# Nanobody edits at the interface with MraZ

## The starting design

The starting design was a 126-residue nanobody modelled against the transcriptional regulator MraZ from an unclassified Chloroflexota bacterium. Its three binding loops (CDR1, CDR2 and CDR3) lay across a target loop and the neighboring helices. All structures were computed, and each change in binding reflected a structure prediction model's assessment of the interface rather than a measurement.

Target sequence: MFIGSYEHTIDVKGRMAVPSRFREQLGEVMYVTRWLDKCLALYPESEFKKISDKLAALSQADVNARNFRRLFFSEATEVVPDKQGRINIAARLRQFAGISADDAQVIVVGVDNYIEIWALDAWNEAQDAVEENADSMAESLAKLGVF

Starting nanobody: EVQLVESGGGLVQPGGSLRLSCAASGRTSTTSMMAWFRQAPGQEREFVAGILVHLGFTLYADSVRGRFTNSRDNSKNTLYLQMNSLRAEDTAVYYCAAQVVALFGNFTGEGAYNYWGQGTLVTVSS

Residues are numbered sequentially along each chain, not by an antibody scheme. In CDR1, Arg27 formed a salt bridge with target Glu132, while Ser29 and Ser32 hydrogen-bonded to target Glu125 and Asp37. In CDR2, Leu55 and Phe57 covered a largely hydrophobic patch that included target Leu36, Phe68, Leu71 and Phe96. CDR3 placed Ala102, Phe104 and Phe107 around target Leu36 and made hydrogen bonds to target Asn133, Ser136 and Ser140.

Every edit was in the nanobody. Each variant was built from, and compared with, the running best, initially the starting design.

## Histidine 54 to valine and glycine 111 to asparagine

This pair was computed to be strongly unfavorable and was discarded. His54 in CDR2 had rested against target Asp37, Lys38 and Phe96, and the backbone of Gly111 in CDR3 had hydrogen-bonded to target Ser140. Valine lacks histidine's reach and polarity, and asparagine allows less backbone freedom than glycine. Either might have mattered, but the variant could not be placed reliably on the target.

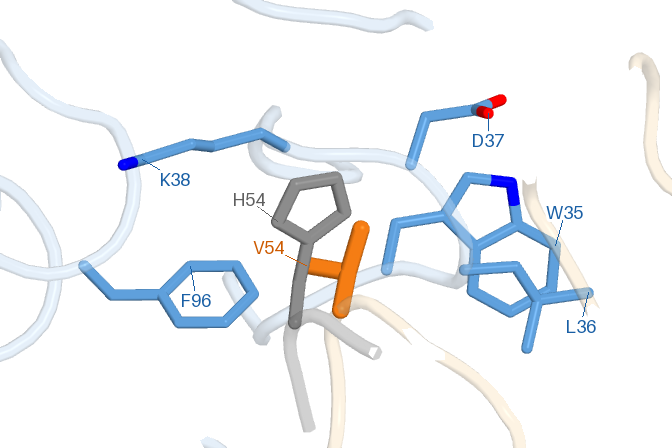
Histidine 54 to valine, with the old side chain in gray, the new one in orange, and target Trp35, Leu36, Asp37, Lys38 and Phe96 in blue. Throughout, dashed lines are the polar contacts of just the one model drawn; a bond that most other predictions lack is treated as absent in the text.

## Leucine 52 to glycine and phenylalanine 107 to leucine

Shrinking these two side chains was expected to reduce affinity, so the running best stood. Leu52 in CDR2 had grazed target Leu36 and Phe68, and Phe107 in CDR3 had leaned on target Leu36. Neither replacement held a steady contact. Binder Leu55 also lost target Leu36 and Phe96, suggesting that removing bulk loosened the surrounding hydrophobic packing.

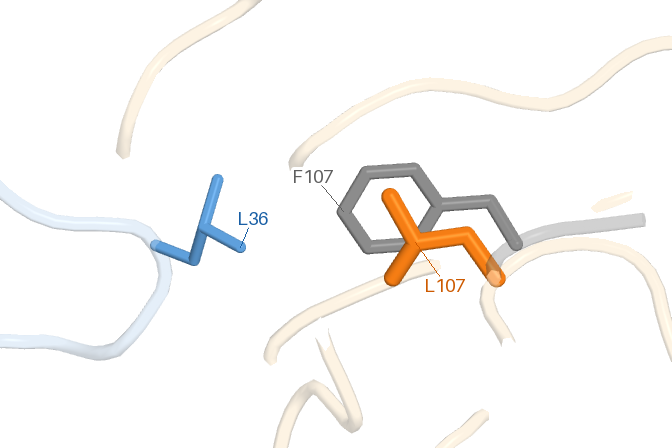
Phenylalanine 107 to leucine, beside target Leu36.

## Glycine 105 to leucine, glycine 111 to phenylalanine and tyrosine 115 to lysine

Together, these CDR3 edits were computed to be favorable, and all were carried forward. Gly105 had lacked a steady partner, whereas Leu105 reached target Trp35 and Leu36. Phe111 kept the backbone hydrogen bond to target Ser140 and added packing against target Lys143 and Leu144. Lys115 gave up tyrosine's hydrogen bond to target Asn133 and only brushed the surface. The added nonpolar contact plausibly outweighed that loss, although no edit was tested alone.

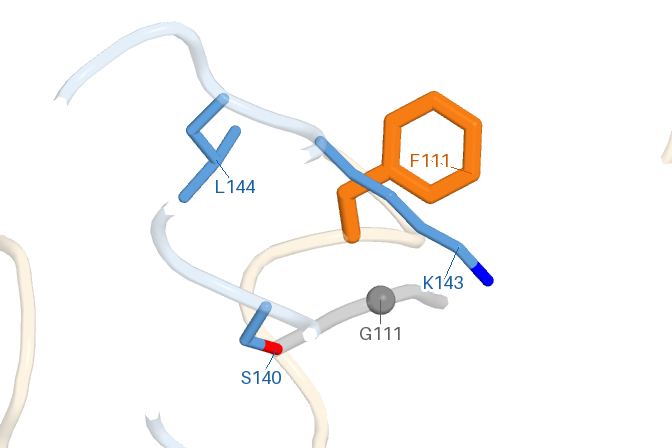
Glycine 111 to phenylalanine, with target Ser140, Lys143 and Leu144.

## Arginine 27 to tyrosine, leucine 105 to isoleucine and phenylalanine 107 to valine

The variant was expected to reduce affinity sharply and was not kept. Arg27 in CDR1 had formed salt bridges with target Glu125 and Glu132, which neutral tyrosine could not replace. In CDR3, Ile105 preserved the contacts with target Trp35 and Leu36, but Val107 no longer held target Leu36. Lost charge pairing and lost aromatic packing were both plausible causes.

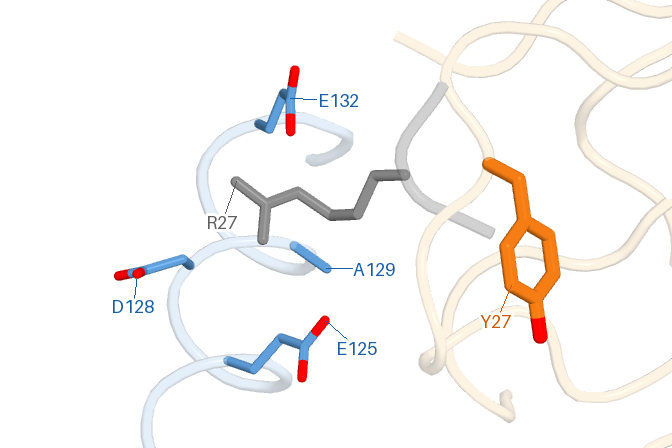
Arginine 27 to tyrosine, near target Glu125, Asp128, Ala129 and Glu132.

## Serine 29 to histidine, leucine 55 to glycine and phenylalanine 104 to tyrosine

These edits, one in each CDR, were computed to be highly unfavorable and were dropped. Ser29 had hydrogen-bonded to target Glu125, binder Leu55 had nestled among target Arg34, Trp35, Leu71 and Phe96, and Phe104 had met target Leu141 and Leu144. No dependable binding arrangement emerged. Glycine would have left a hydrophobic site empty, though the other edits could also have contributed.

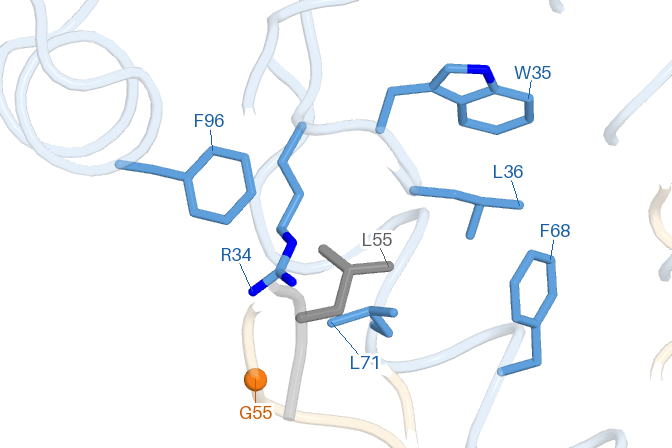
Leucine 55 to glycine, among target Arg34, Trp35, Leu36, Phe68, Leu71 and Phe96.

## Phenylalanine 107 to tryptophan and asparagine 114 to glycine

This CDR3 pair was computed to be roughly neutral, leaving the running best in place. The larger ring of Trp107 retained target Leu36 and also reached target Phe68. Gly114 lost asparagine's hydrogen bond to target Ser136, and binder Leu105 lost contact with target Leu36. The gains and losses may have cancelled, or each may have mattered little.

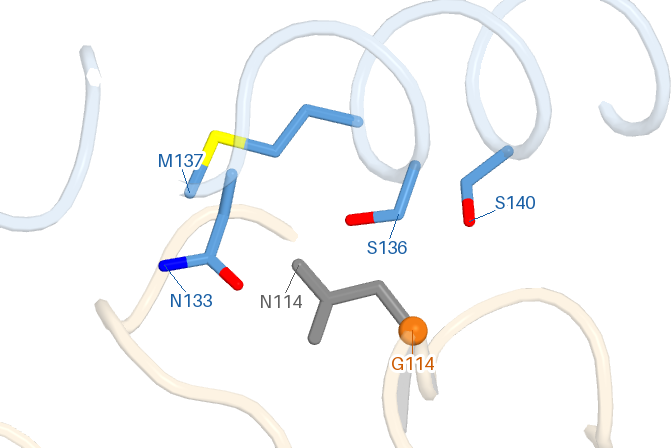
Asparagine 114 to glycine, with target Asn133, Ser136, Met137 and Ser140.

## Leucine 52 to valine and tyrosine 113 to arginine

A large reduction in affinity was expected from these edits, and neither was retained. Leu52 in CDR2 had lain against target Phe68, while Tyr113 in CDR3 had only skimmed target Ser140. The variant's position on the target was uncertain, and those modest contacts did not explain so large an effect.

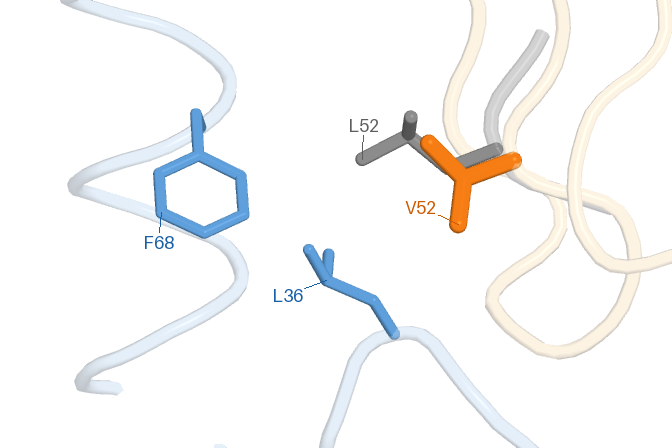
Leucine 52 to valine, near target Leu36 and Phe68.

## Leucine 55 to glycine, leucine 59 to arginine and valine 100 to tryptophan

The combination was computed to be strongly unfavorable and was set aside. In CDR2, Leu55 had occupied the patch around target Leu71 and Phe96, and Leu59 had touched target Asn64. Val100 in CDR3 had sat against target Asn133. Without a reliable model of the complex, the effects of lost packing, added charge and added bulk could not be separated.

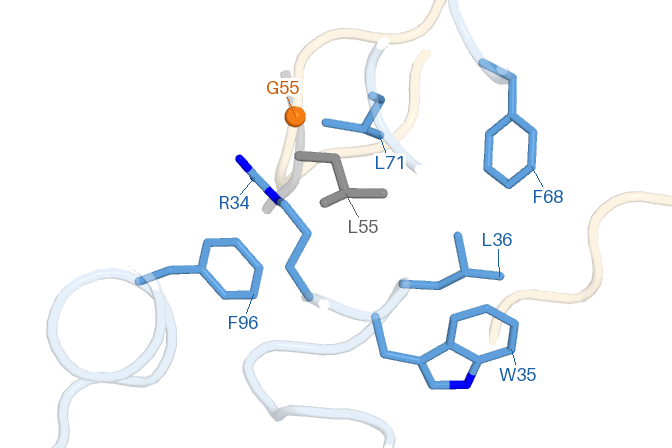
Leucine 55 to glycine, shown with target Arg34, Trp35, Leu36, Phe68, Leu71 and Phe96.

## Histidine 54 to phenylalanine, alanine 102 to phenylalanine and lysine 115 to tyrosine

These aromatic replacements were expected to reduce affinity and were not adopted. Phe54 in CDR2 kept histidine's contacts with target Asp37, Lys38 and Phe96. In CDR3, Phe102 kept alanine's contacts with target Leu36 and Asp37, and Tyr115 regained its hydrogen bond to target Asn133. The cost may have arisen elsewhere, since binder Arg27 lost its salt bridge to target Glu125, and binder Val100 and Leu105 lost packing against target Asn133 and Leu36, respectively.

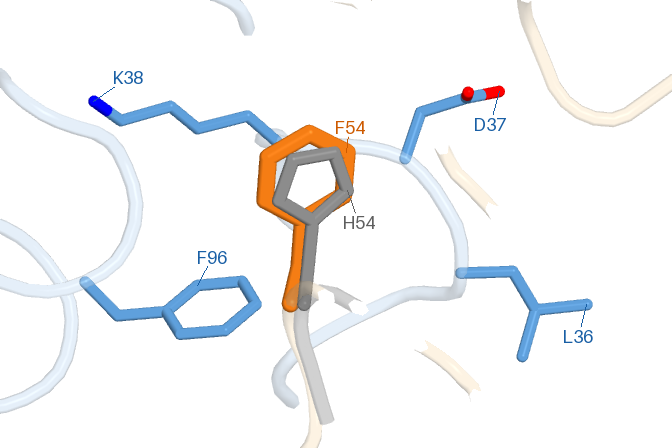
Histidine 54 to phenylalanine, beside target Leu36, Asp37, Lys38 and Phe96.

## Threonine 30 to arginine and valine 101 to asparagine

Computed to be highly unfavorable, this variant was also discarded. Thr30 in CDR1 had fitted against target Glu125 and Ala129, and Val101 in CDR3 against the nonpolar target residues Ala126, Val130 and Met137. The new complex could not be modelled with confidence. Asparagine probably suited that greasy surface poorly, and arginine may have been too large for threonine's place.

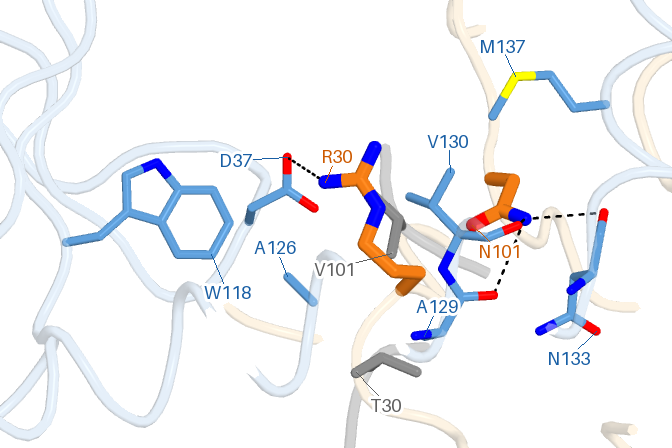
Valine 101 to asparagine and threonine 30 to arginine, with target residues including Ala126, Ala129, Val130 and Met137.

## Threonine 30 to aspartate and valine 100 to aspartate

The two aspartates were expected to reduce affinity greatly, and the running best was unchanged. Thr30 in CDR1 had contacted target Glu125 and Ala129, and Val100 in CDR3 had contacted target Asn133. No trustworthy placement was found. Because this stretch of the target was already acidic, charge repulsion and the cost of burying carboxylates were reasonable explanations.

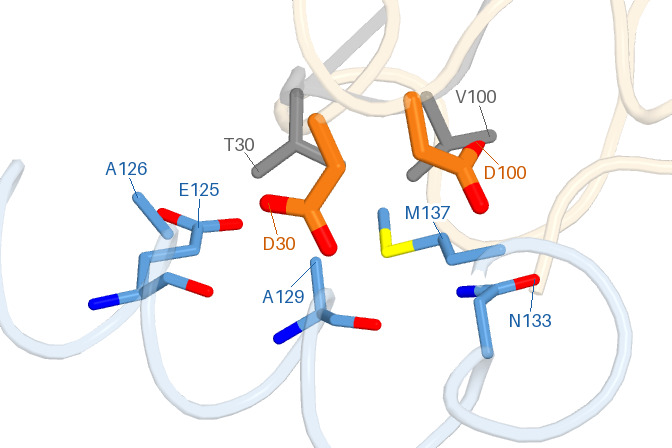
Threonine 30 to aspartate and valine 100 to aspartate, superimposed on the earlier design's pose, with target Glu125, Ala126, Ala129, Asn133 and Met137.

## Threonine 28 to glycine and asparagine 114 to glycine

The two glycines were expected to enhance affinity, and the variant became the running best. Thr28 in CDR1 had made no lasting contact, but the backbone of Gly28 hydrogen-bonded to target Asn133, as did that of framework Val2. Binder Thr30 and Ser32 gained hydrogen bonds to target Glu125 and Asp37, although Arg27 lost its salt bridge to that glutamate. Gly114 in CDR3 again gave up the hydrogen bond to target Ser136. Flexibility at position 28 may have let CDR1 settle against the target, though the edit was not isolated.

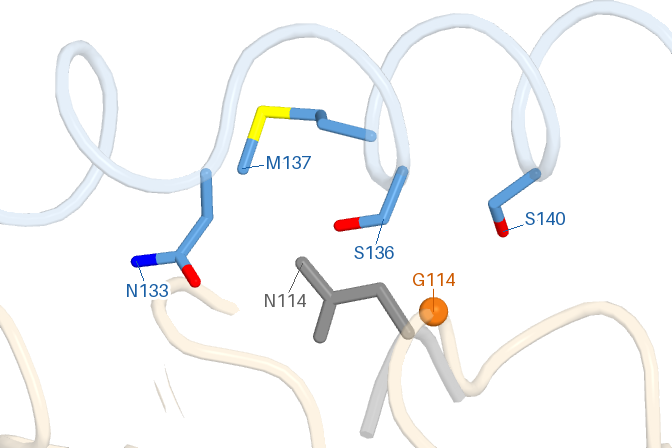
Asparagine 114 to glycine, near target Asn133, Ser136, Met137 and Ser140.

## Leucine 55 to valine, glutamine 99 to tyrosine and alanine 102 to arginine

This set was computed to be strongly unfavorable and was not carried forward. Leu55 in CDR2 had contacted target Arg34, Leu36, Leu71 and Phe96. In CDR3, Gln99 had lightly touched target Met137 and Ser140, while Ala102 had packed against target Leu36 and bonded through its backbone to target Asp37. The variant's binding geometry was unresolved. Valine may have been too short, or the larger residues may have crowded the interface.

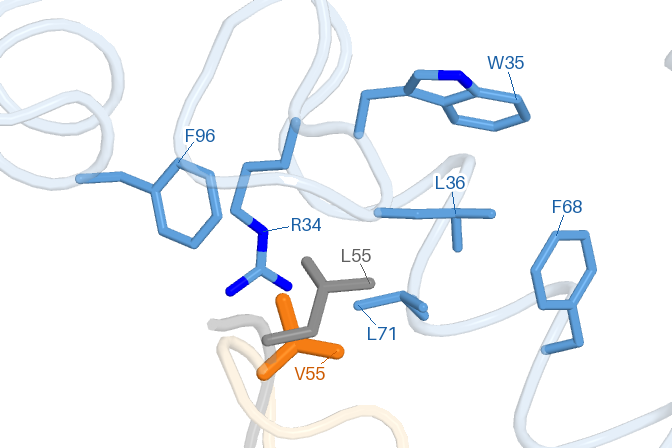
Leucine 55 to valine, among target Arg34, Trp35, Leu36, Phe68, Leu71 and Phe96.

## Leucine 52 to tyrosine and leucine 59 to tyrosine

Placing both tyrosines in CDR2 was computed to be favorable, and they joined the running best. Position 52 switched its contact from target Phe68 to Leu36, while position 59 stayed against target Asn64. CDR3 contacts shifted too: Gln99 gained a hydrogen bond to target Ser140, and Phe104 gained target Trp35 but lost target Leu144. The broad rings may have filled the interface better, consistent with the unfavorable predictions for both variants with a smaller residue at position 52.

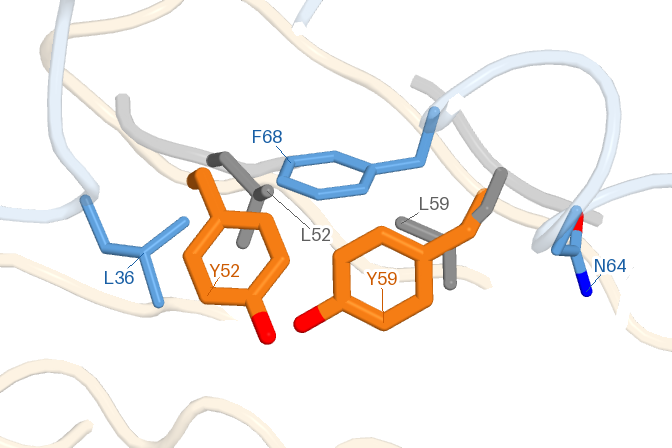
Leucine 52 to tyrosine and leucine 59 to tyrosine, with target Leu36, Asn64 and Phe68.

## Glycine 28 to threonine and alanine 112 to serine

These edits were expected to reduce affinity substantially, and neither was kept. With threonine restored in CDR1, the backbone hydrogen bonds from binder positions 28 and 2 to target Asn133 disappeared. Ala112 in CDR3 had grazed target Ser140 and Leu144, whereas Ser112 had no steady partner. The reversal supported a role for Gly28, although a contribution from serine could not be excluded.

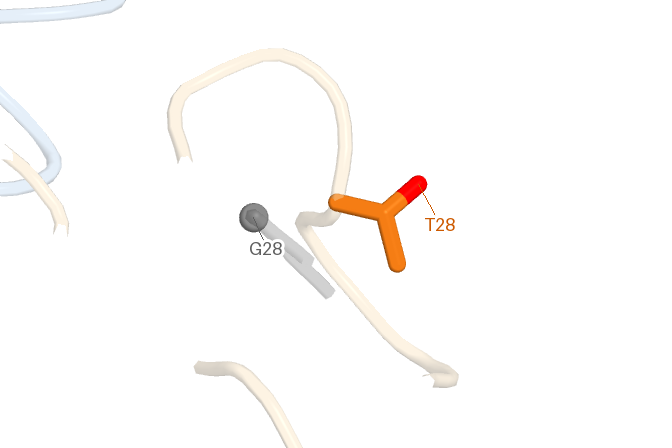
Glycine 28 to threonine, with the previous binder superimposed on the new pose and no target residue near enough to be drawn.

## The overall best design

The overall best design combined glycine 105 to leucine, glycine 111 to phenylalanine, tyrosine 115 to lysine, threonine 28 to glycine, asparagine 114 to glycine, leucine 52 to tyrosine and leucine 59 to tyrosine. It was computed to be far more favorable than the start, with a confidently predicted interface.

Final nanobody: EVQLVESGGGLVQPGGSLRLSCAASGRGSTTSMMAWFRQAPGQEREFVAGIYVHLGFTYYADSVRGRFTNSRDNSKNTLYLQMNSLRAEDTAVYYCAAQVVALFLNFTGEFAYGKWGQGTLVTVSS

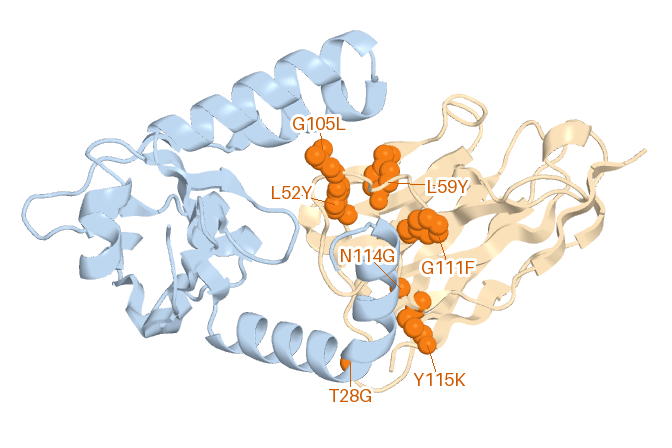
The final complex, with the target in pale blue, the binder in pale orange and side chains that differ from the start as orange spheres.

## What the predictions favored against MraZ

The predictions favored hydrophobic and aromatic cover over target Trp35, Leu36, Phe68, Leu71 and Phe96, supplied by binder Tyr52, Leu55, Phe57, Ala102 and Phe104. Binder Phe111 extended that cover to target Lys143 and Leu144. Leu105 and an aromatic residue at binder position 107 also accompanied better predictions, although neither was among the final contacts.

Along target residues 125 to 137, the preferred binder residues were a positive Arg27, a flexible Gly28, and compact, uncharged Thr30, Val100 and Val101. Hydrogen bonds tied binder Ser32 and Ala102 to target Asp37, framework Tyr60 and Arg65 to target Asn64, and binder Val2 and Gly28 to target Asn133. Those from binder positions 114 and 115 appeared dispensable.

Because edits always came in groups, these preferences remained inferences. On that basis, the predictions argued against shrinking binder positions 52, 55 or 107, replacing His54 with a nonpolar residue, removing Arg27 or Gly28, putting charged or bulky residues at 30, 100 or 102, and making 101 polar.